The surface covered by this binder lay mostly along neighboring β-strands of a bacterial protein containing a BsuPI intracellular proteinase inhibitor domain. All structures and binding effects here were computed, so however reasonable they look, none is a measurement.

Target sequence: MGDSDGAHADLVVRKVTVTPIRARSGDPIRIEVVWMHWGELINNYYESTSANVLANGKVVASMLFSYEFGASLGDEYRHTFIWDTKGVAPGEYRIRAEVPLRLDTTPYDNFLDVKEPLVLFPAGAAFPAGEEQGGSAVTENSYWKKL

Starting minibinder: MNKYQRINEEMQKLGQELEKYLSEEEIKKVLKKVLKKMGYDAVVKPAYRRKGKLVFDINLIIN

The two are predicted to dock like this:
């Protein structure tokens, strides 16, 4: 962990992509999360933190990383999580991505809920007539959509 | 501070202490083993430097 200047900054989750959005239990689910730094730059400071994906409120994937506050205001960062759904019950799952920070001044935009639920069918099930396997859901933070 | 942030801080401290004694690959194996004892499968990425300190990004597999 680096030196602290005592200032604060924000991470904003801008976009989440879930692929596939319709799958069978046991299929891997790719969740791409895009976030950016919004707020103050803090020279010579970094924080050990995590980016998390939640399904129905439960963390199912986590990436532990180091975030440097002073480098890149407005740059986008990306990570793709793989959720292994082996043993996960069939059903609908609301997906959330979050990037919490200890130095958090505006916590209400460091997460993003995917609008479309992930649907897991039983392992080995045939998809209903007219349904396609897969698909993708893309949710963007509407606050940032104008640019 | 949530538990994943706390786990991350402890893993970075451990890796930085082990740098004196072990190669990067040996450190990654130790980190993986410790995380496994906590109940996590982990992929430890290649190390990099931040302000002179060795740093590891870690993907946790949570079941």
């Amino acid at each position: 962990m680096g030196d602290s200047d005592g200032a604060h900054a924000d991470l904003v989750v801008r976009k989440v992509t879930v692929t596939p959005i319709r799958a069978r239990s046991g299929d891997p689910i790719r969740i791409e999360v895009v976030w950016m730094h919004w707020g103050e730059l803090i020279n010579n400071y970094y924080e050990s933190t995590s980016a998390n994906v939640l399904a129905n409120g439960k963390v199912v994937a986590s990436m532990l990383f180091s975030y440097e506050f002073g480098a890149s205001l407005g740059d986008e960062y990306r990570h793709t999580f793989i959720w292994d759904t082996k043993g996960v019950a069939p059903g609908e799952y609301r997906i959330r991505a979050e990037v919490p920070l200890r130095l958090d001044t505006t916590p209400y935009d460091n997460f993003l809920d995917v609008k479309e639920p992930l649907v897991l069918f039983p392992a080995g099930a045939a998809f209903p007539a007219g349904e396609e396997q897969g698909g993708s859901a893309v949710t963007e933070n509407s606050y940032w959509k104008k640019l | 501070m949530n538990k994943y942030q706390r786990i991350n801080e402890e893993m970075q401290k451990l890796g930085q202490e082990l740098e004196k004694y072990l190669s990067e690959e040996e450190i990654k194996k130790v980190l993986k083993k410790v995380l496994k004892k906590m109940g996590y499968d982990a992929v430890v990425k290649p190390a990099y430097r931040r302000k002179g300190k060795l740093v590891f990004d870690i993907n946790l597999i949570i079941n």

The binder's third strand paired with the target backbone at S62 and L64, while its first helix lay over target S48, T49 and L64. Each mutant was compared with the baseline, the best design up to that point.

The first mutant combined N8→Q and K51→P. Helix residue N8 had hydrogen-bonded to the backbone of target T49 and F65, and loop residue K51 had engaged target N44 and E68. Computed binding went down sharply, with no reliable pose. Glutamine may have been too long, or proline may have distorted the loop.

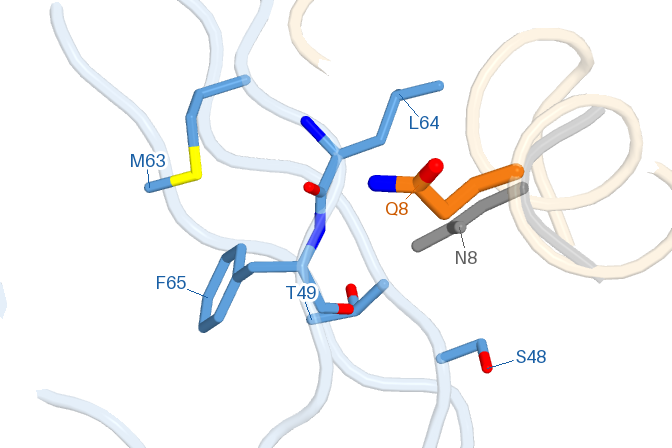
N8→Q overlaid on the earlier pose near target T49 and F65, with the old side chain gray, the new one orange and target residues blue. The close-ups each come from a single predicted structure, whose polar contacts are dashed; the text follows the consensus of the predictions, so the two can differ.

E9→D shortened a helix residue salt-bridged to target R102, and I62→R replaced a tail residue resting on target V60 and A61. The pair was predicted to be very damaging. No convincing complex formed, perhaps because aspartate fell short or arginine suited the nonpolar patch poorly.

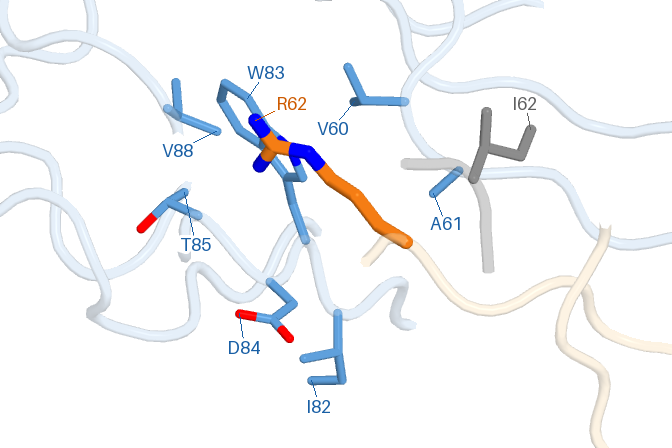
I62→R overlaid on the earlier pose near target V60 and A61.

Next came V55→L and N59→D in the third strand, where V55 had grazed target S66 and N59 had hydrogen-bonded to target H79. This mutant came out ahead in the prediction and became the baseline. The longer leucine reached the ring of target Y46, and aspartate kept the histidine bond, possibly as a better acceptor. Either could have supplied the gain.

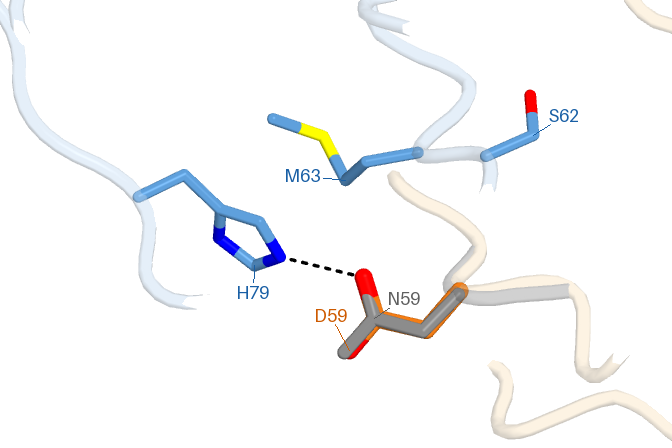
N59→D beside target M63 and H79.

Y4→K, D57→E, I58→K and I62→L were tried together. Helix residue Y4 had touched target V59 and S62, while the others had met target F65, L64 and V60/A61, respectively. Computed binding fell steeply, and the pose became uncertain. Placing lysines against nonpolar surface was a likely cost.

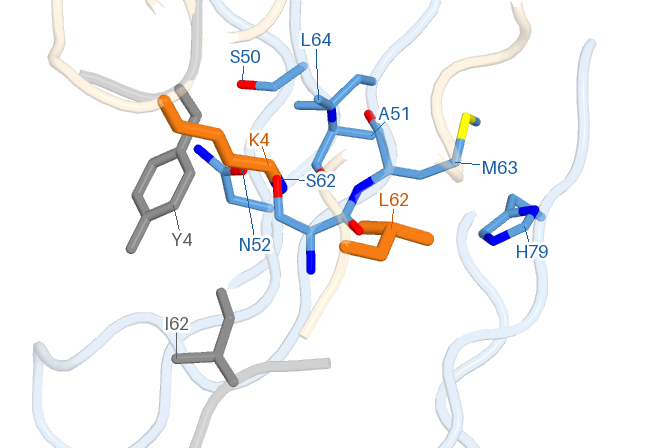
Y4→K and I62→L overlaid on the earlier pose, with target N52, S62 and L64.

D59→N restored the original partner of target H79, while I62→A trimmed the side chain on target V60 and A61. The mutant came out far behind in the prediction, without a dependable pose. Since the starting design had docked with N59, suspicion fell mainly on the lost bulk at 62.

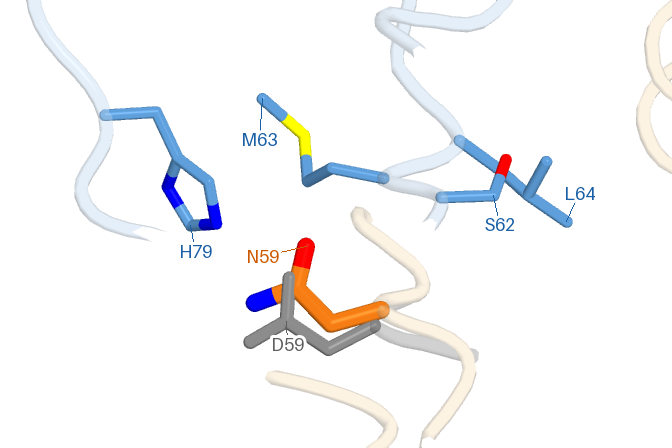
D59→N overlaid on the earlier pose near target H79.

N8→A removed the helix amide that bonded to the target backbone, and K53→D reversed a third-strand charge that had only brushed target Y46. The combination was computed to be favorable and was carried forward. A8 sat against target T49 and L64, and D53 both hydrogen-bonded to and lay against target Y46. Binder Y48 gained a bond to the target's S66 backbone, though binder Q5 lost its hydrogen bonds. A closer helix fit or a better grip on the tyrosine may have outweighed the losses.

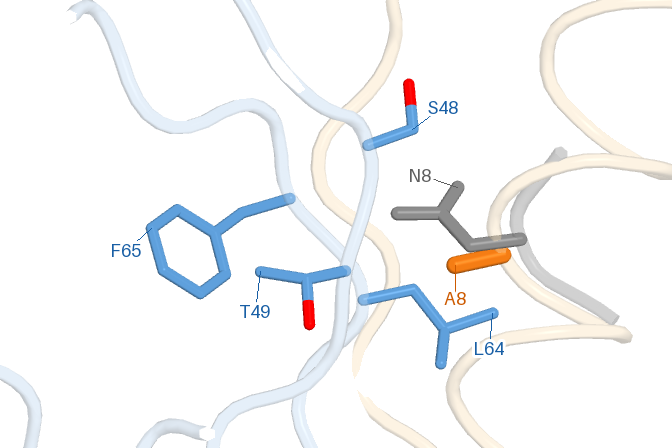
N8→A beside target T49 and L64.

R50→L changed a second-strand residue that lay on target Y46 and salt-bridged to target E68, and L60→F enlarged a third-strand contact with target S62 and L64. Computed binding dropped heavily, leaving no trustworthy pose. Leucine could not pair with glutamate, and phenylalanine may have crowded the paired strands.

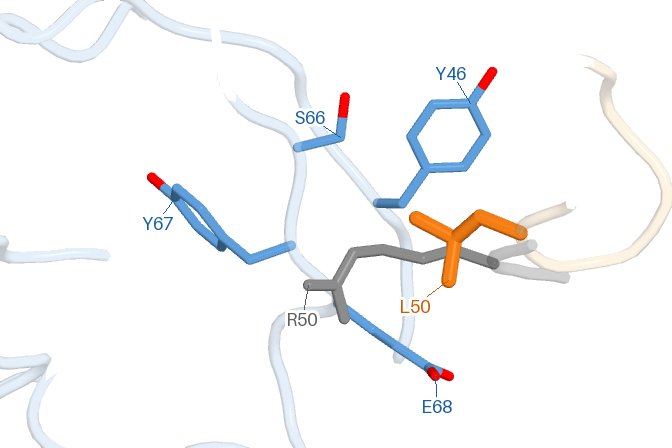
R50→L near target Y46 and E68.

The next mutant carried A8→R, K51→N, D53→K and L55→I. A8 had faced target T49 and L64, K51 target N44, and D53 and L55 target Y46. It was predicted to be strongly damaging, and no clear binding mode emerged. Arginine probably overfilled alanine's space, although the Y46 contacts were altered too.

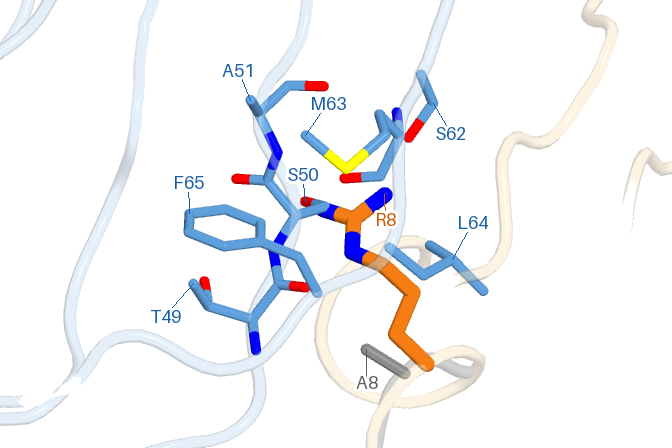
A8→R overlaid on the earlier pose near target T49 and L64.

M11→E put a charge where the helix skimmed target L64, and D53→M replaced the hydrogen-bond partner of target Y46. The pair was computed to be highly unfavorable, with no settled pose. Methionine lacked the carboxylate, and glutamate may have been costly so near a hydrophobic patch.

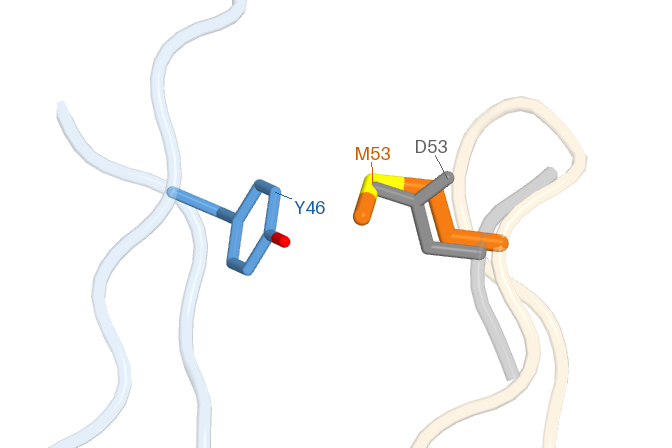
D53→M beside target Y46.

Q12→N shortened a helix residue in marginal contact with target S48, and K51→N changed the loop residue on target N44. This mutant came out far behind in the prediction. N12 gained a hydrogen bond to target S66, but N51 made no lasting contact, binder Y48 lost its backbone bond, and binder R50 and D53 stopped packing against target Y46. Loosening at that end may have explained the drop.

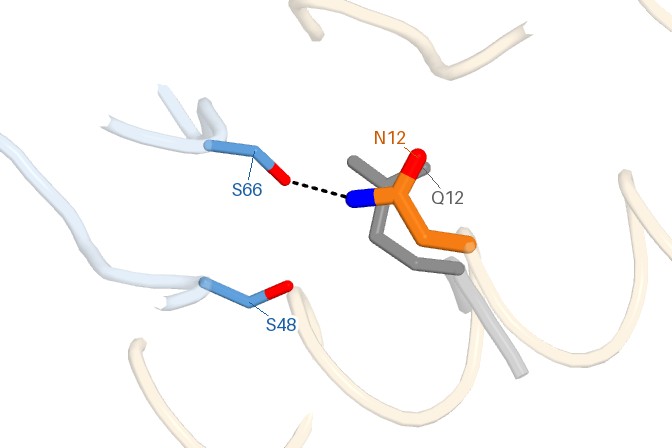
Q12→N near target S48 and S66.

Y4→V, Q5→R, K51→I and D59→L altered the residues touching target V59/S62, P100, N44 and H79, respectively. Computed binding went far down, and no pose was credible. Lost aromatic area, lost hydrogen bonding and a positive charge near target R102 were all possible causes.

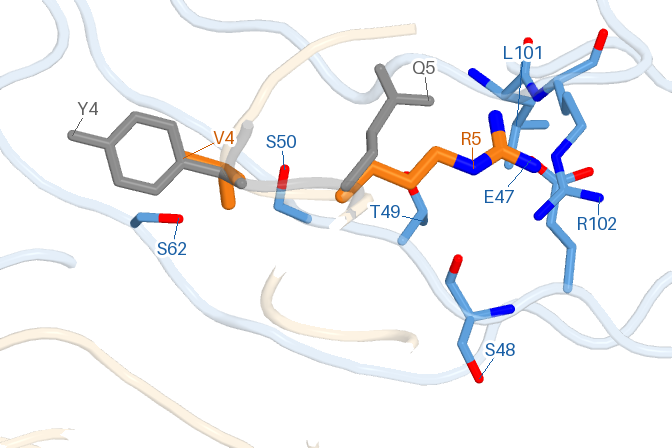
Q5→R and Y4→V overlaid on the earlier pose near target T49, S62 and R102.

Q12→M, beside target S48, came with I58→A, L60→V and I62→V, which shrank the side chains along target V60 to L64. The set was predicted to be very damaging. M12 packed against target S48, the strand pairing survived and V62 even reached target V59, so the local contacts explained little. Smaller side chains may have buried less surface, and binder R50 and D53 again lost their packing on target Y46.

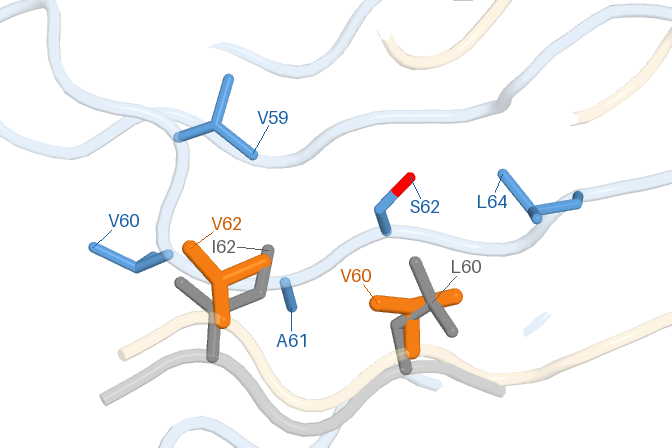
I62→V and L60→V along target V59, V60, A61, S62 and L64.

Q5→W and D59→M replaced the polar residues at target P100 and H79. The mutant came out behind in the prediction. Tryptophan lay on target T49 and R102, while methionine touched the histidine without hydrogen-bonding to it. The new packing may not have repaid that lost bond.

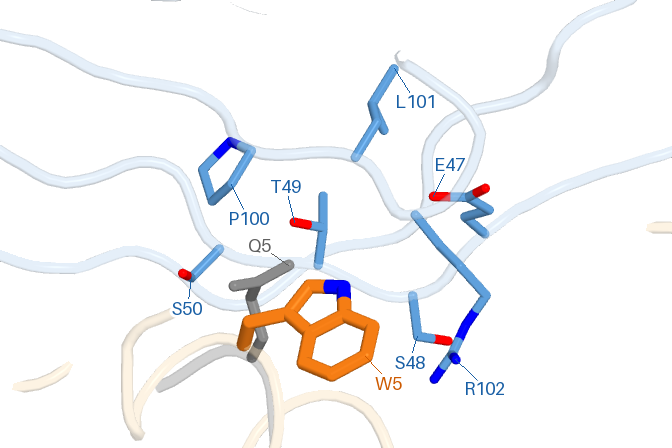
Q5→W near target T49, P100 and R102.

A8→W and I58→N changed helix and strand residues that both contacted target L64. They were computed to be strongly unfavorable, and the complex was unresolved. Tryptophan was probably too large, and asparagine a poor cover for leucine.

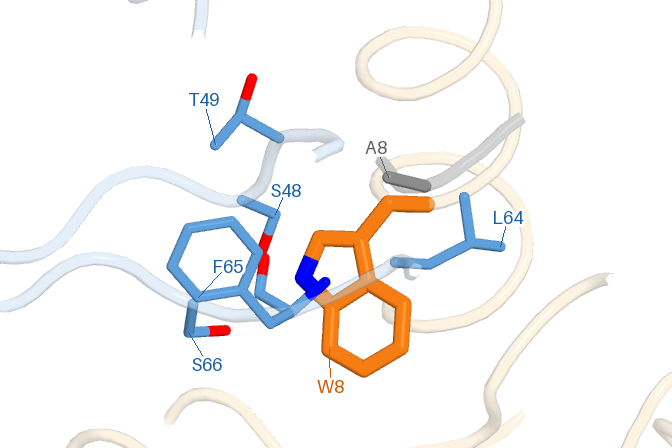
A8→W overlaid on the earlier pose near target T49 and L64.

Q5→E charged the residue against target P100, and L55→P replaced the strand residue on target Y46 and S66. Computed binding fell a long way, with no reliable placement. Proline, which lacks a backbone NH, may have disrupted the binder's sheet.

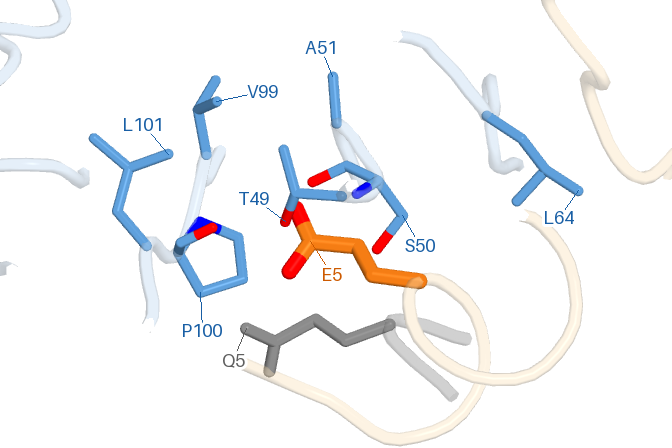
Q5→E overlaid on the earlier pose near target T49 and P100.

Y4→V removed the ring on target V59 and S62, while D53→F put a ring in place of the aspartate at target Y46. This pair came out far behind in the prediction, lacking a secure pose. Valine covered less surface and phenylalanine could not keep the hydrogen bond, so either may have been responsible.

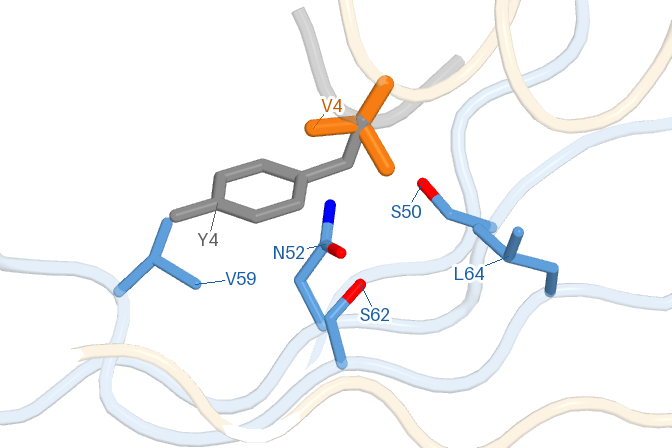
Y4→V near target V59 and S62.

M11→I in the helix was combined with L54→I, F56→Y and I61→K in the third strand. M11 and F56 had lightly touched target L64, F56 also target F65, and the other two had made no persistent target contact. The mutant was predicted to be advantageous and was kept. K61 formed a salt bridge with target D84, while Y56 stayed peripheral and I11 and I54 had no stable contact. The charge pair was the most visible explanation, though it was never tested alone.

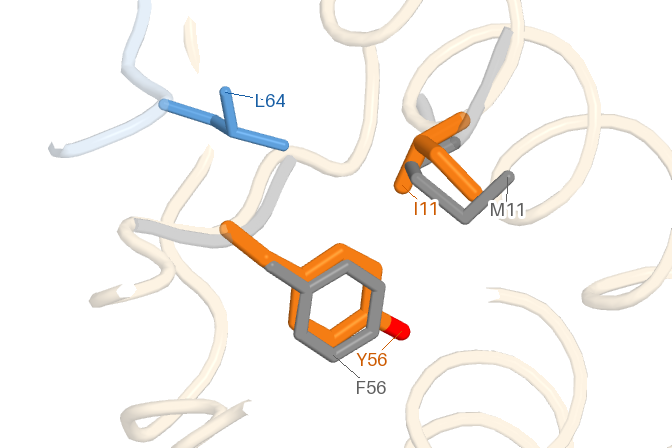
F56→Y and M11→I near target L64.

That mutant was the best overall, far ahead of the start in the prediction and with a confidently modelled interface. It carried N8→A, M11→I, K53→D, L54→I, V55→L, F56→Y, N59→D and I61→K.

Final minibinder: MNKYQRIAEEIQKLGQELEKYLSEEEIKKVLKKVLKKMGYDAVVKPAYRRKGDILYDIDLKIN

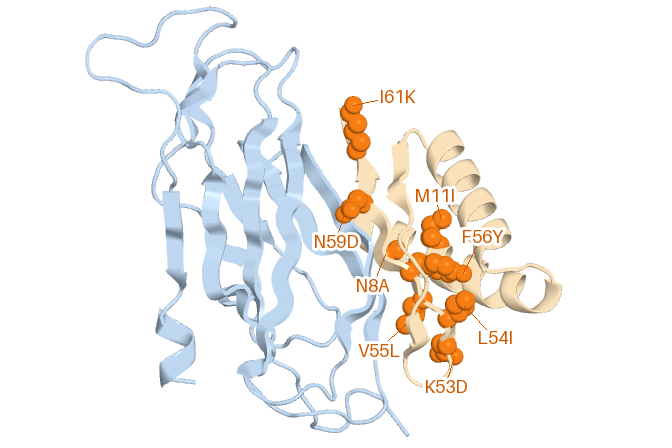
The final complex, with the target pale blue, the binder pale orange and side chains differing from the start as orange spheres.

Because mutations always came in groups, the preferences at single positions remained inferences. The predictions favored a strand paired with target S62 and L64, with binder I58, L60 and I62 giving substantial aliphatic cover from target V60 to L64. On the helix they favored a small residue at 8, tyrosine at 4 against target V59, and glutamine at 5 beside target P100. Around target Y46, they favored binder R50, L55 and a hydrogen-bonding D53, with K51 nearby on target N44. Polar partners completed the interface: binder E9 with target R102, R50 with target E68, D59 with target H79, and K61 with target D84. The predictions argued against bulk at 8, charged or shrunken residues on the hydrophobic strip, proline at 51 or 55, and nonpolar replacements at 50, 53 or 59.